Client: What surface of the target does this nanobody cover?

Consultant: On this bacterial plasmid stabilization system protein, it covers an aromatic helix end, the following loop and neighbouring hydrophobic strands. Every structure and binding outcome here is computed, and none is measured.

Client: The target sequence is MNYTIKLTKRAEKFIDEAGAKVKKQIDDSFIDMLKFYDGTLDHVPDIRLVYGKYEGKILRLRTGKFRILFKIEKNKFVIIVIDIDSRKDVYKKR

The starting nanobody is QVQLVESGGGLVQAGGSLRLSCAVSGRTDDIFLVGWFRQAPGKEREFVATISWKEVFRLYADSVKGRFTISRDTAKNMVFLQMNSLKIEDTALYYCAVADYRRSGGGRRPSDYAYWGQGTQVTVSS

Co-folded model of the target and the binder:
Amino acid sequence: MNYTIKLTKRAEKFIDEAGAKVKKQIDDSFIDMLKFYDGTLDHVPDIRLVYGKYEGKILRLRTGKFRILFKIEKNKFVIIVIDIDSRKDVYKKR
Amino acid sequence: QVQLVESGGGLVQAGGSLRLSCAVSGRTDDIFLVGWFRQAPGKEREFVATISWKEVFRLYADSVKGRFTISRDTAKNMVFLQMNSLKIEDTALYYCAVADYRRSGGGRRPSDYAYWGQGTQVTVSS
Repeated sequence: MNYTIKLTKRAEKFIDEAGAKVKKQIDDSFIDMLKFYDGTLDHVPDIRLVYGKYEGKILRLRTGKFRILFKIEKNKFVIIVIDIDSRKDVYKKR
Repeated sequence: QVQLVESGGGLVQAGGSLRLSCAVSGRTDDIFLVGWFRQAPGKEREFVATISWKEVFRLYADSVKGRFTISRDTAKNMVFLQMNSLKIEDTALYYCAVADYRRSGGGRRPSDYAYWGQGTQVTVSS
């Protein structure tokens, strides 16, 4: 794989506080991101635009119960994971 | 917006080859995928292949794996479908389509794509 993943302090904190099952799910999602950008993934990941244009795009991967906010530094072959949060909003019924 | 123009369709005998082209213009920086779909008379539009616009990702329908190759030339904003070992059942109107980052889903359904060309006819004879 040519791409590598780099985490912000915010993303690291989410992972550090997560249990072993959640850590594995996040690792699996990171592998899918790496495979997609290296061209070896066997499906289209659920990547959405959050905002921005051109090389300044901020993207979001929706995977399992998580949303992974990220951007790409193509010149360095780096995926910068900015933040990770839970998709708990789906269960907020009042 | 994005505009798409297909070309390269025609009549070809079974076992032959044909190369389709898709010229892509407009706001191309927002493009996530460029795909090929086909529609035979009386049938629904079906997925053939898709390629990421700026990455190296490719995906094919099982029915065309090993026979068709999708490629791109980003300097010229072109996407190609090389079709080899053509069969009578490959006869269809072939469309190129674009998914931007706001509408990317599984990439295999027509509803995943926001912009469409007018199509180019491919007819395979025995």

Numbering runs sequentially along each chain, and substitutions are always in the binder. Would you expect D29S to destabilise the complex?

Consultant: D29, in CDR1, forms a salt bridge with target K57, rests on target Y54 and hydrogen-bonds with both. Yes, the complex is likely destabilised. No reliable pose emerges, perhaps because serine lacks the charge to pair with lysine.

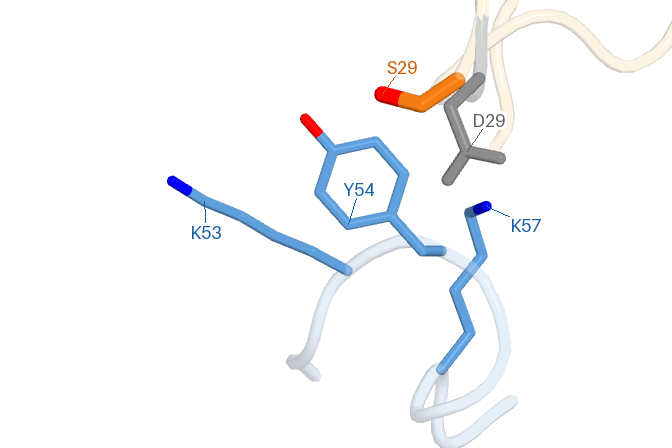
D29S on the earlier pose near target K53, Y54 and K57, with the old side chain gray, the new orange and target residues blue. The close-ups each come from a single predicted structure, whose polar contacts are dashed; the discussion ignores those that don't recur across predictions.

Client: Would swapping the incumbent, our best design so far, for Y101K improve our hit?

Consultant: Y101, in CDR3, lies against target I47, L49, K57 and L59, and pairs backbones with L49. No, a large predicted setback. The placement becomes uncertain; a charged side chain probably suits this greasy patch poorly.

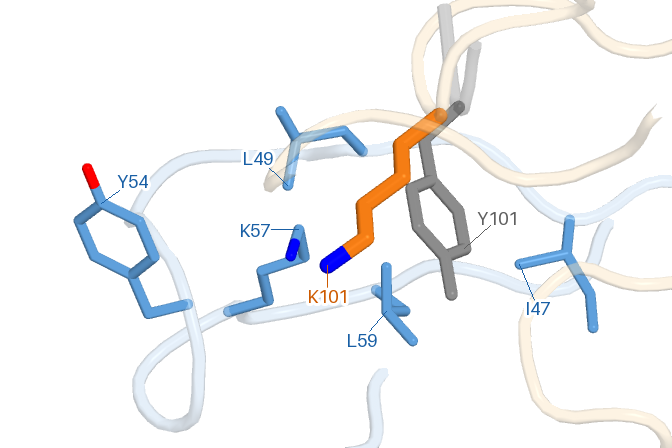
Y101K on the earlier pose, with target I47, L49, K57 and L59.

Client: After F32W, E55Y and V56Y, how well does it bind?

Consultant: F32 sits against target F36 and V44, while E55 and V56, in CDR2, touch target Y37 and D38 respectively. Probably far less well than before, with no dependable pose. Three larger side chains may crowd the interface, but their effects are inseparable.

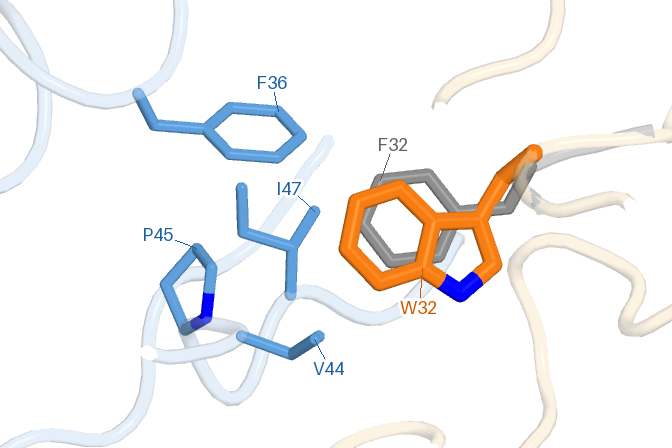
F32W on the earlier pose, with target F36, V44, P45 and I47.

Client: Evaluate Y101V: better, worse or equivalent?

Consultant: This replaces the same tyrosine on the target's strands. A much worse binder is predicted, with no clear placement. Valine is hydrophobic but short, so the patch seems to need the ring's reach and breadth.

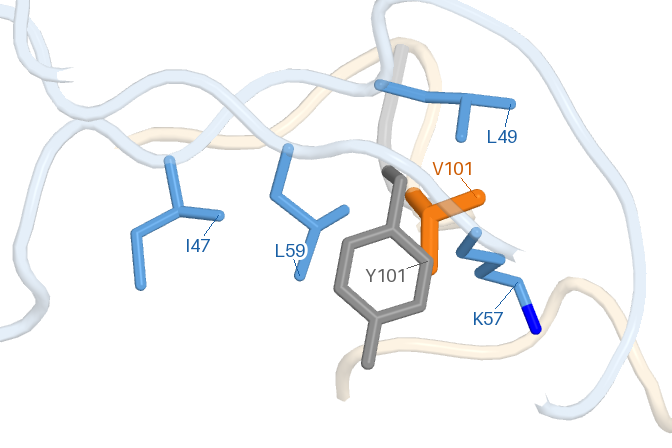
Y101V on the earlier pose, with target I47, L49, K57 and L59.

Client: With D30N, F32Y and G105P, would it lose grip?

Consultant: D30 grazes target K57, G105 grazes target V44, and F32 contacts target F36 and V44. Yes, its grip is expected to loosen, and the pose is unresolved. A buried hydroxyl, a lost charge or a stiffened loop could each be responsible.

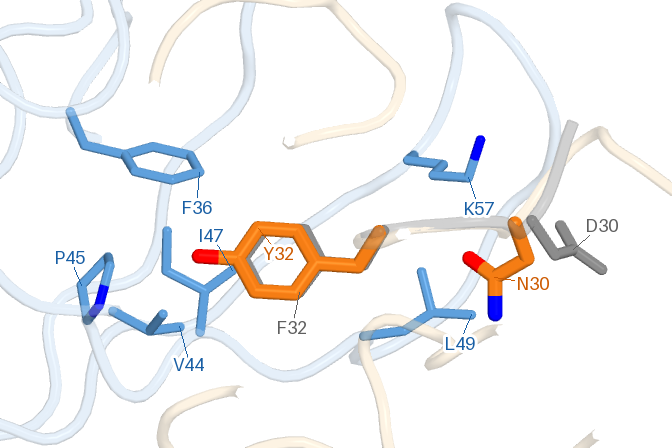
F32Y and D30N on the earlier pose, with target F36, V44 and K57.

Client: Say what G105S with G107A does to the interaction.

Consultant: Both CDR3 glycines only brush target V44. The pair likely loosens it, leaving no trustworthy pose. Such faint contacts explain little, though glycine permits backbone shapes this loop may need.

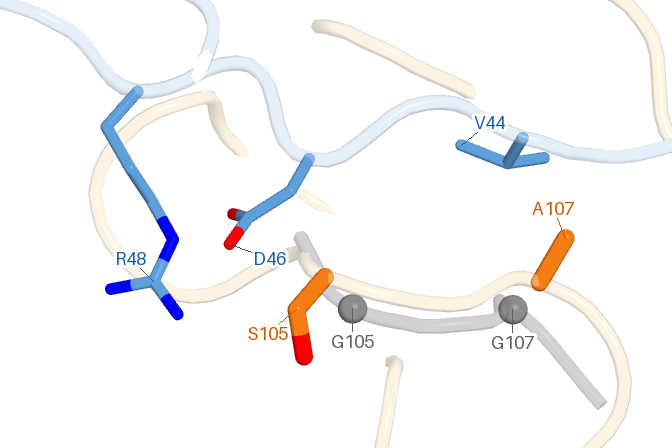
G105S and G107A near target V44, D46 and R48.

Client: Would you expect D30Y, F32L and F57Y to destabilise the complex?

Consultant: D30 skims target K57, F32 meets target F36 and V44, and binder F57 nestles among target F36, L41, H43 and V44. Yes, likely severely, and no convincing pose remains. Altering both phenylalanines may spoil a shared hydrophobic cluster, although D30Y could contribute.

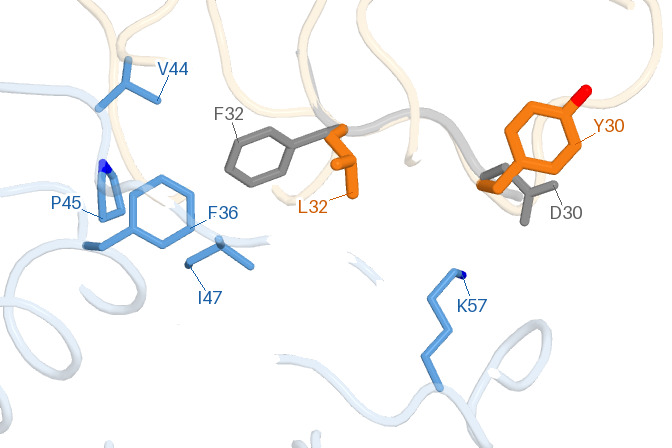
F32L and D30Y on the earlier pose, with target F36, V44 and K57.

Client: Would swapping the incumbent for G106F improve our hit?

Consultant: G106 has only a glancing contact with target V44. No, it is predicted to be a lateral change. The binder docks differently, with F106 against target L7, E12, I15 and D16, its backbone hydrogen-bonded to D16. That says little about the original site, and the incumbent stays.

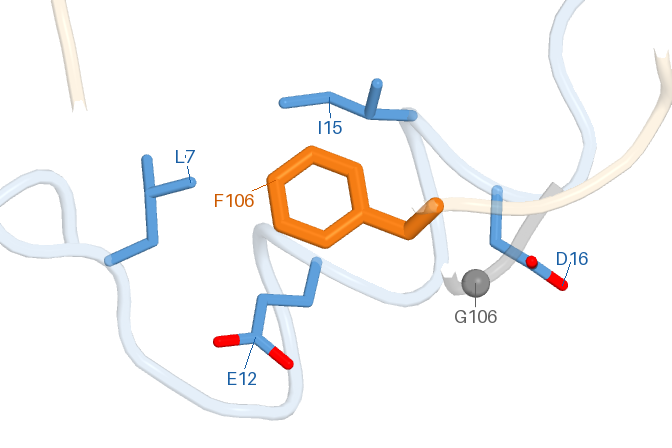
G106F near target L7, E12, I15 and D16, with the old binder laid onto the new pose.

Client: After S52E, how well does it bind?

Consultant: S52, in CDR2, has no lasting target contact. Probably about as well as before. E52 reaches target F36 and binder F57 gains target G39, but V56 leaves target D38. These changes may cancel, and the starting design remains the incumbent.

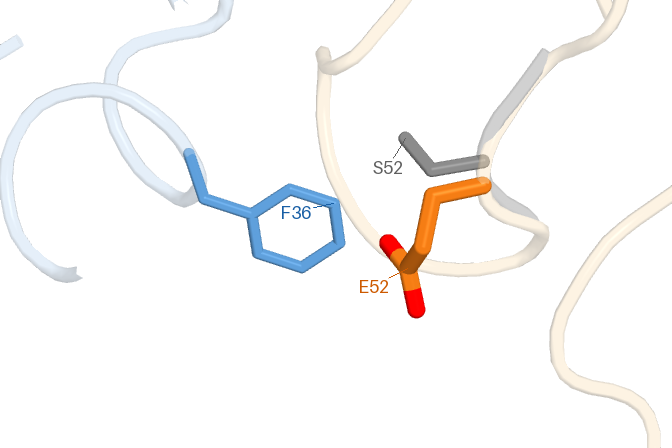
S52E beside target F36.

Client: Evaluate K54D, Y101I and S104I together.

Consultant: Binder K54 sits near the like-charged target K57, Y101 covers the strand patch, and S104 hydrogen-bonds to target I47's backbone. A far worse binder is predicted, without a settled pose. Losing the tyrosine could suffice, given the earlier substitutions there, so the charge reversal cannot be judged.

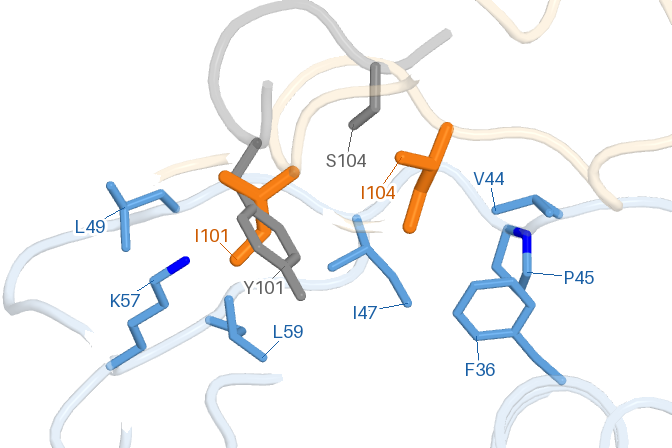
Y101I and S104I, with target V44, I47, L49, K57 and L59.

Client: With V56P, would it lose grip?

Consultant: V56 touches only target D38. No, its grip is expected to tighten, and this becomes the incumbent. P56 spreads across target Y37, D38 and G39. Proline restricts the backbone, which may preshape CDR2 to fit the helix end.

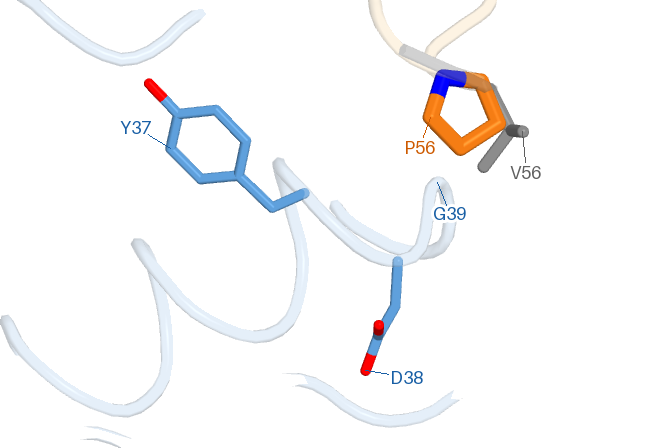
V56P with target Y37, D38 and G39.

Client: Say what E55R, F57M and R102N do to the interaction.

Consultant: In the incumbent, E55 leans on target F36 and Y37 and forms a salt bridge with target K74. Binder F57 occupies its hydrophobic niche, and R102 grazes target R48. They likely loosen it greatly, and the placement is unreliable. Arginine may repel K74 and methionine lacks a flat ring, but neither is tested alone.

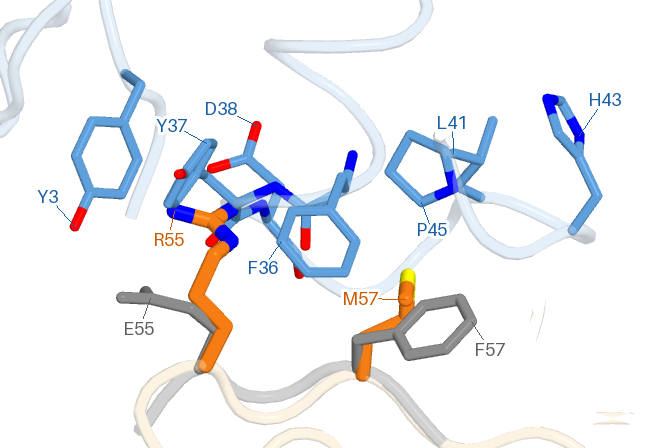
E55R and F57M on the earlier pose, with target F36, Y37, L41 and H43.

Client: Would you expect D29T and E55I to destabilise the complex?

Consultant: D29 now only skirts target K53 and Y54, while E55 has those aromatic contacts and its salt bridge. Yes, it is likely destabilised. T29 contacts target Y54 and K57, and binder D30 pairs with K57. I55 keeps the aromatic contacts but loses the bridge, and P56 loses its three contacts. Position 55 may prefer a polar group, though D29T confounds this.

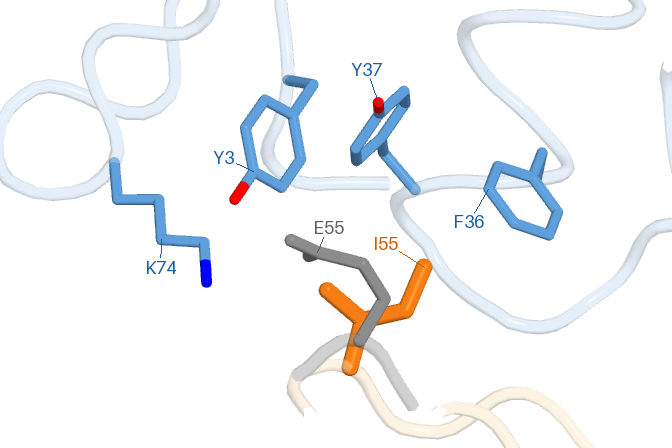
E55I with target Y3, F36, Y37 and K74.

Client: Would swapping the incumbent for E55N, R58T and A114D improve our hit?

Consultant: E55 touches target F36, Y37 and K74; R58 and A114 have no steady contact. Yes, a large predicted improvement, and the new incumbent. N55 keeps the aromatic contacts and hydrogen-bonds to target F36's backbone, while T58 and D114 stay off the target. Binder D29 regains its bonds to target Y54 and K57, although P56 loses its contacts.

The short amide plausibly suits the helix end, where backbone carbonyls often lack partners. Both the K74 bridge and the P56 contacts thus seem dispensable, but credit belongs to all three substitutions together.

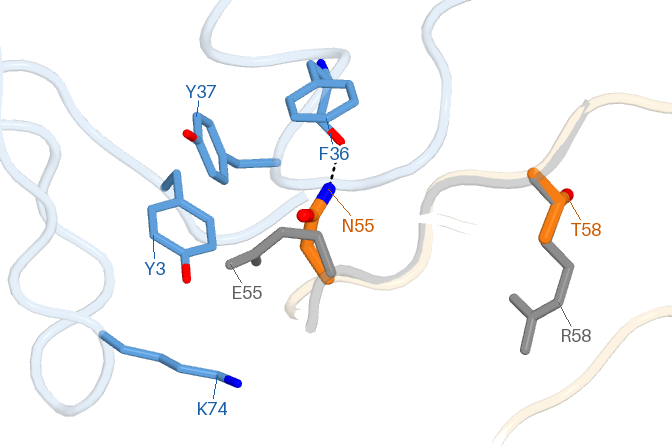
E55N and R58T, with target Y3, F36, Y37 and K74.

Client: After N55L, how well does it bind?

Consultant: N55 rests on target F36 and Y37, bonded to F36's backbone. Probably far less well than before, with no credible pose. Leucine is similar in size but its side chain cannot hydrogen-bond, which suggests that this bond matters.

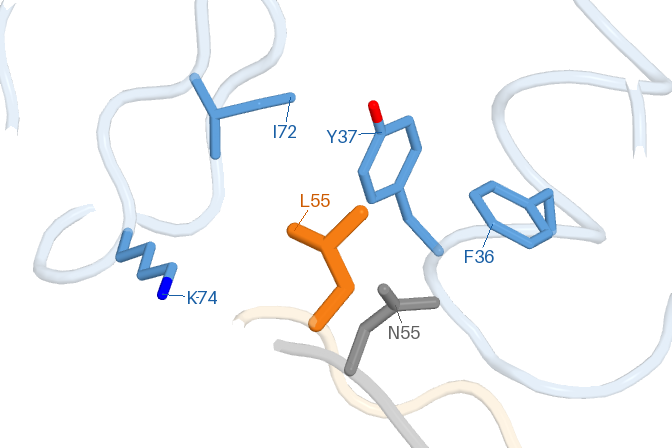
N55L on the earlier pose, with target F36, Y37, I72 and K74.

Client: Evaluate S52A with R102T.

Consultant: S52 now brushes target F36, and R102 brushes target L49. A better binder is predicted, so both are kept. A52 still grazes F36, T102 grazes target R48, and P56 recovers target G39. These contacts hardly explain the gain; removing positive charge near R48 might help.

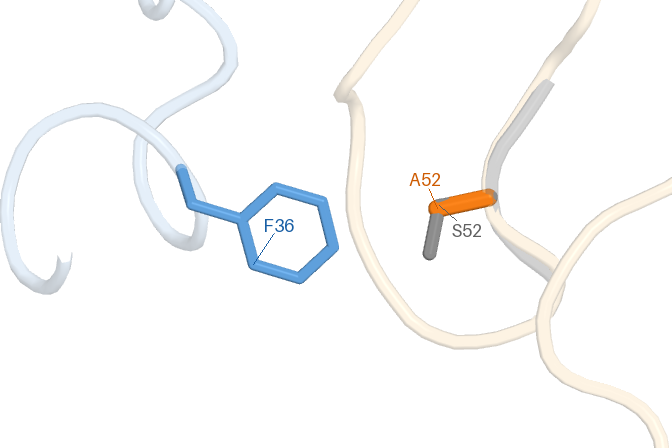
S52A beside target F36.

Client: Which design is best overall?

Consultant: This last one, carrying S52A, E55N, V56P, R58T, R102T and A114D. It has a confident modelled interface and is predicted to bind far better than the start.

Its sequence is QVQLVESGGGLVQAGGSLRLSCAVSGRTDDIFLVGWFRQAPGKEREFVATIAWKNPFTLYADSVKGRFTISRDTAKNMVFLQMNSLKIEDTALYYCAVADYTRSGGGRRPSDYDYWGQGTQVTVSS

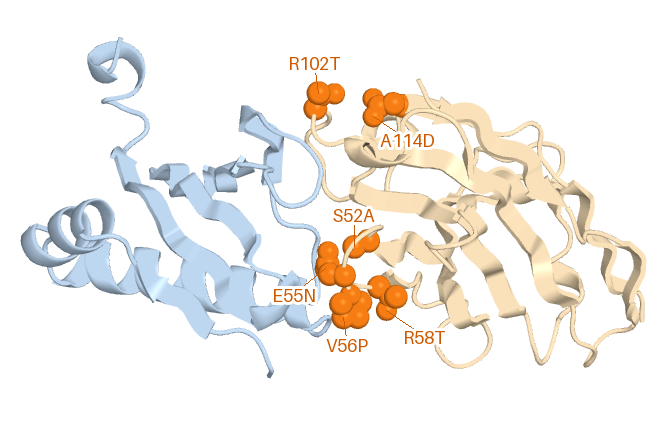
The final complex, with the target pale blue, the binder pale orange and side chains that differ from the start as orange spheres.

Client: What does this target want from a binder?

Consultant: The predictions favor aromatic rings on two hydrophobic patches: binder Y101 over target I47, L49 and L59, and binder F32 and F57 around target F36 and V44. They also favor an acid at binder 29 for target K57, a short hydrogen-bond donor at 55 for target F36's backbone, and proline at 56.

They argue against lysine or valine at 101, serine at 29 and leucine at 55. Changing the two phenylalanines or glycines 105 and 107 also looks risky, though that evidence comes only from combined substitutions.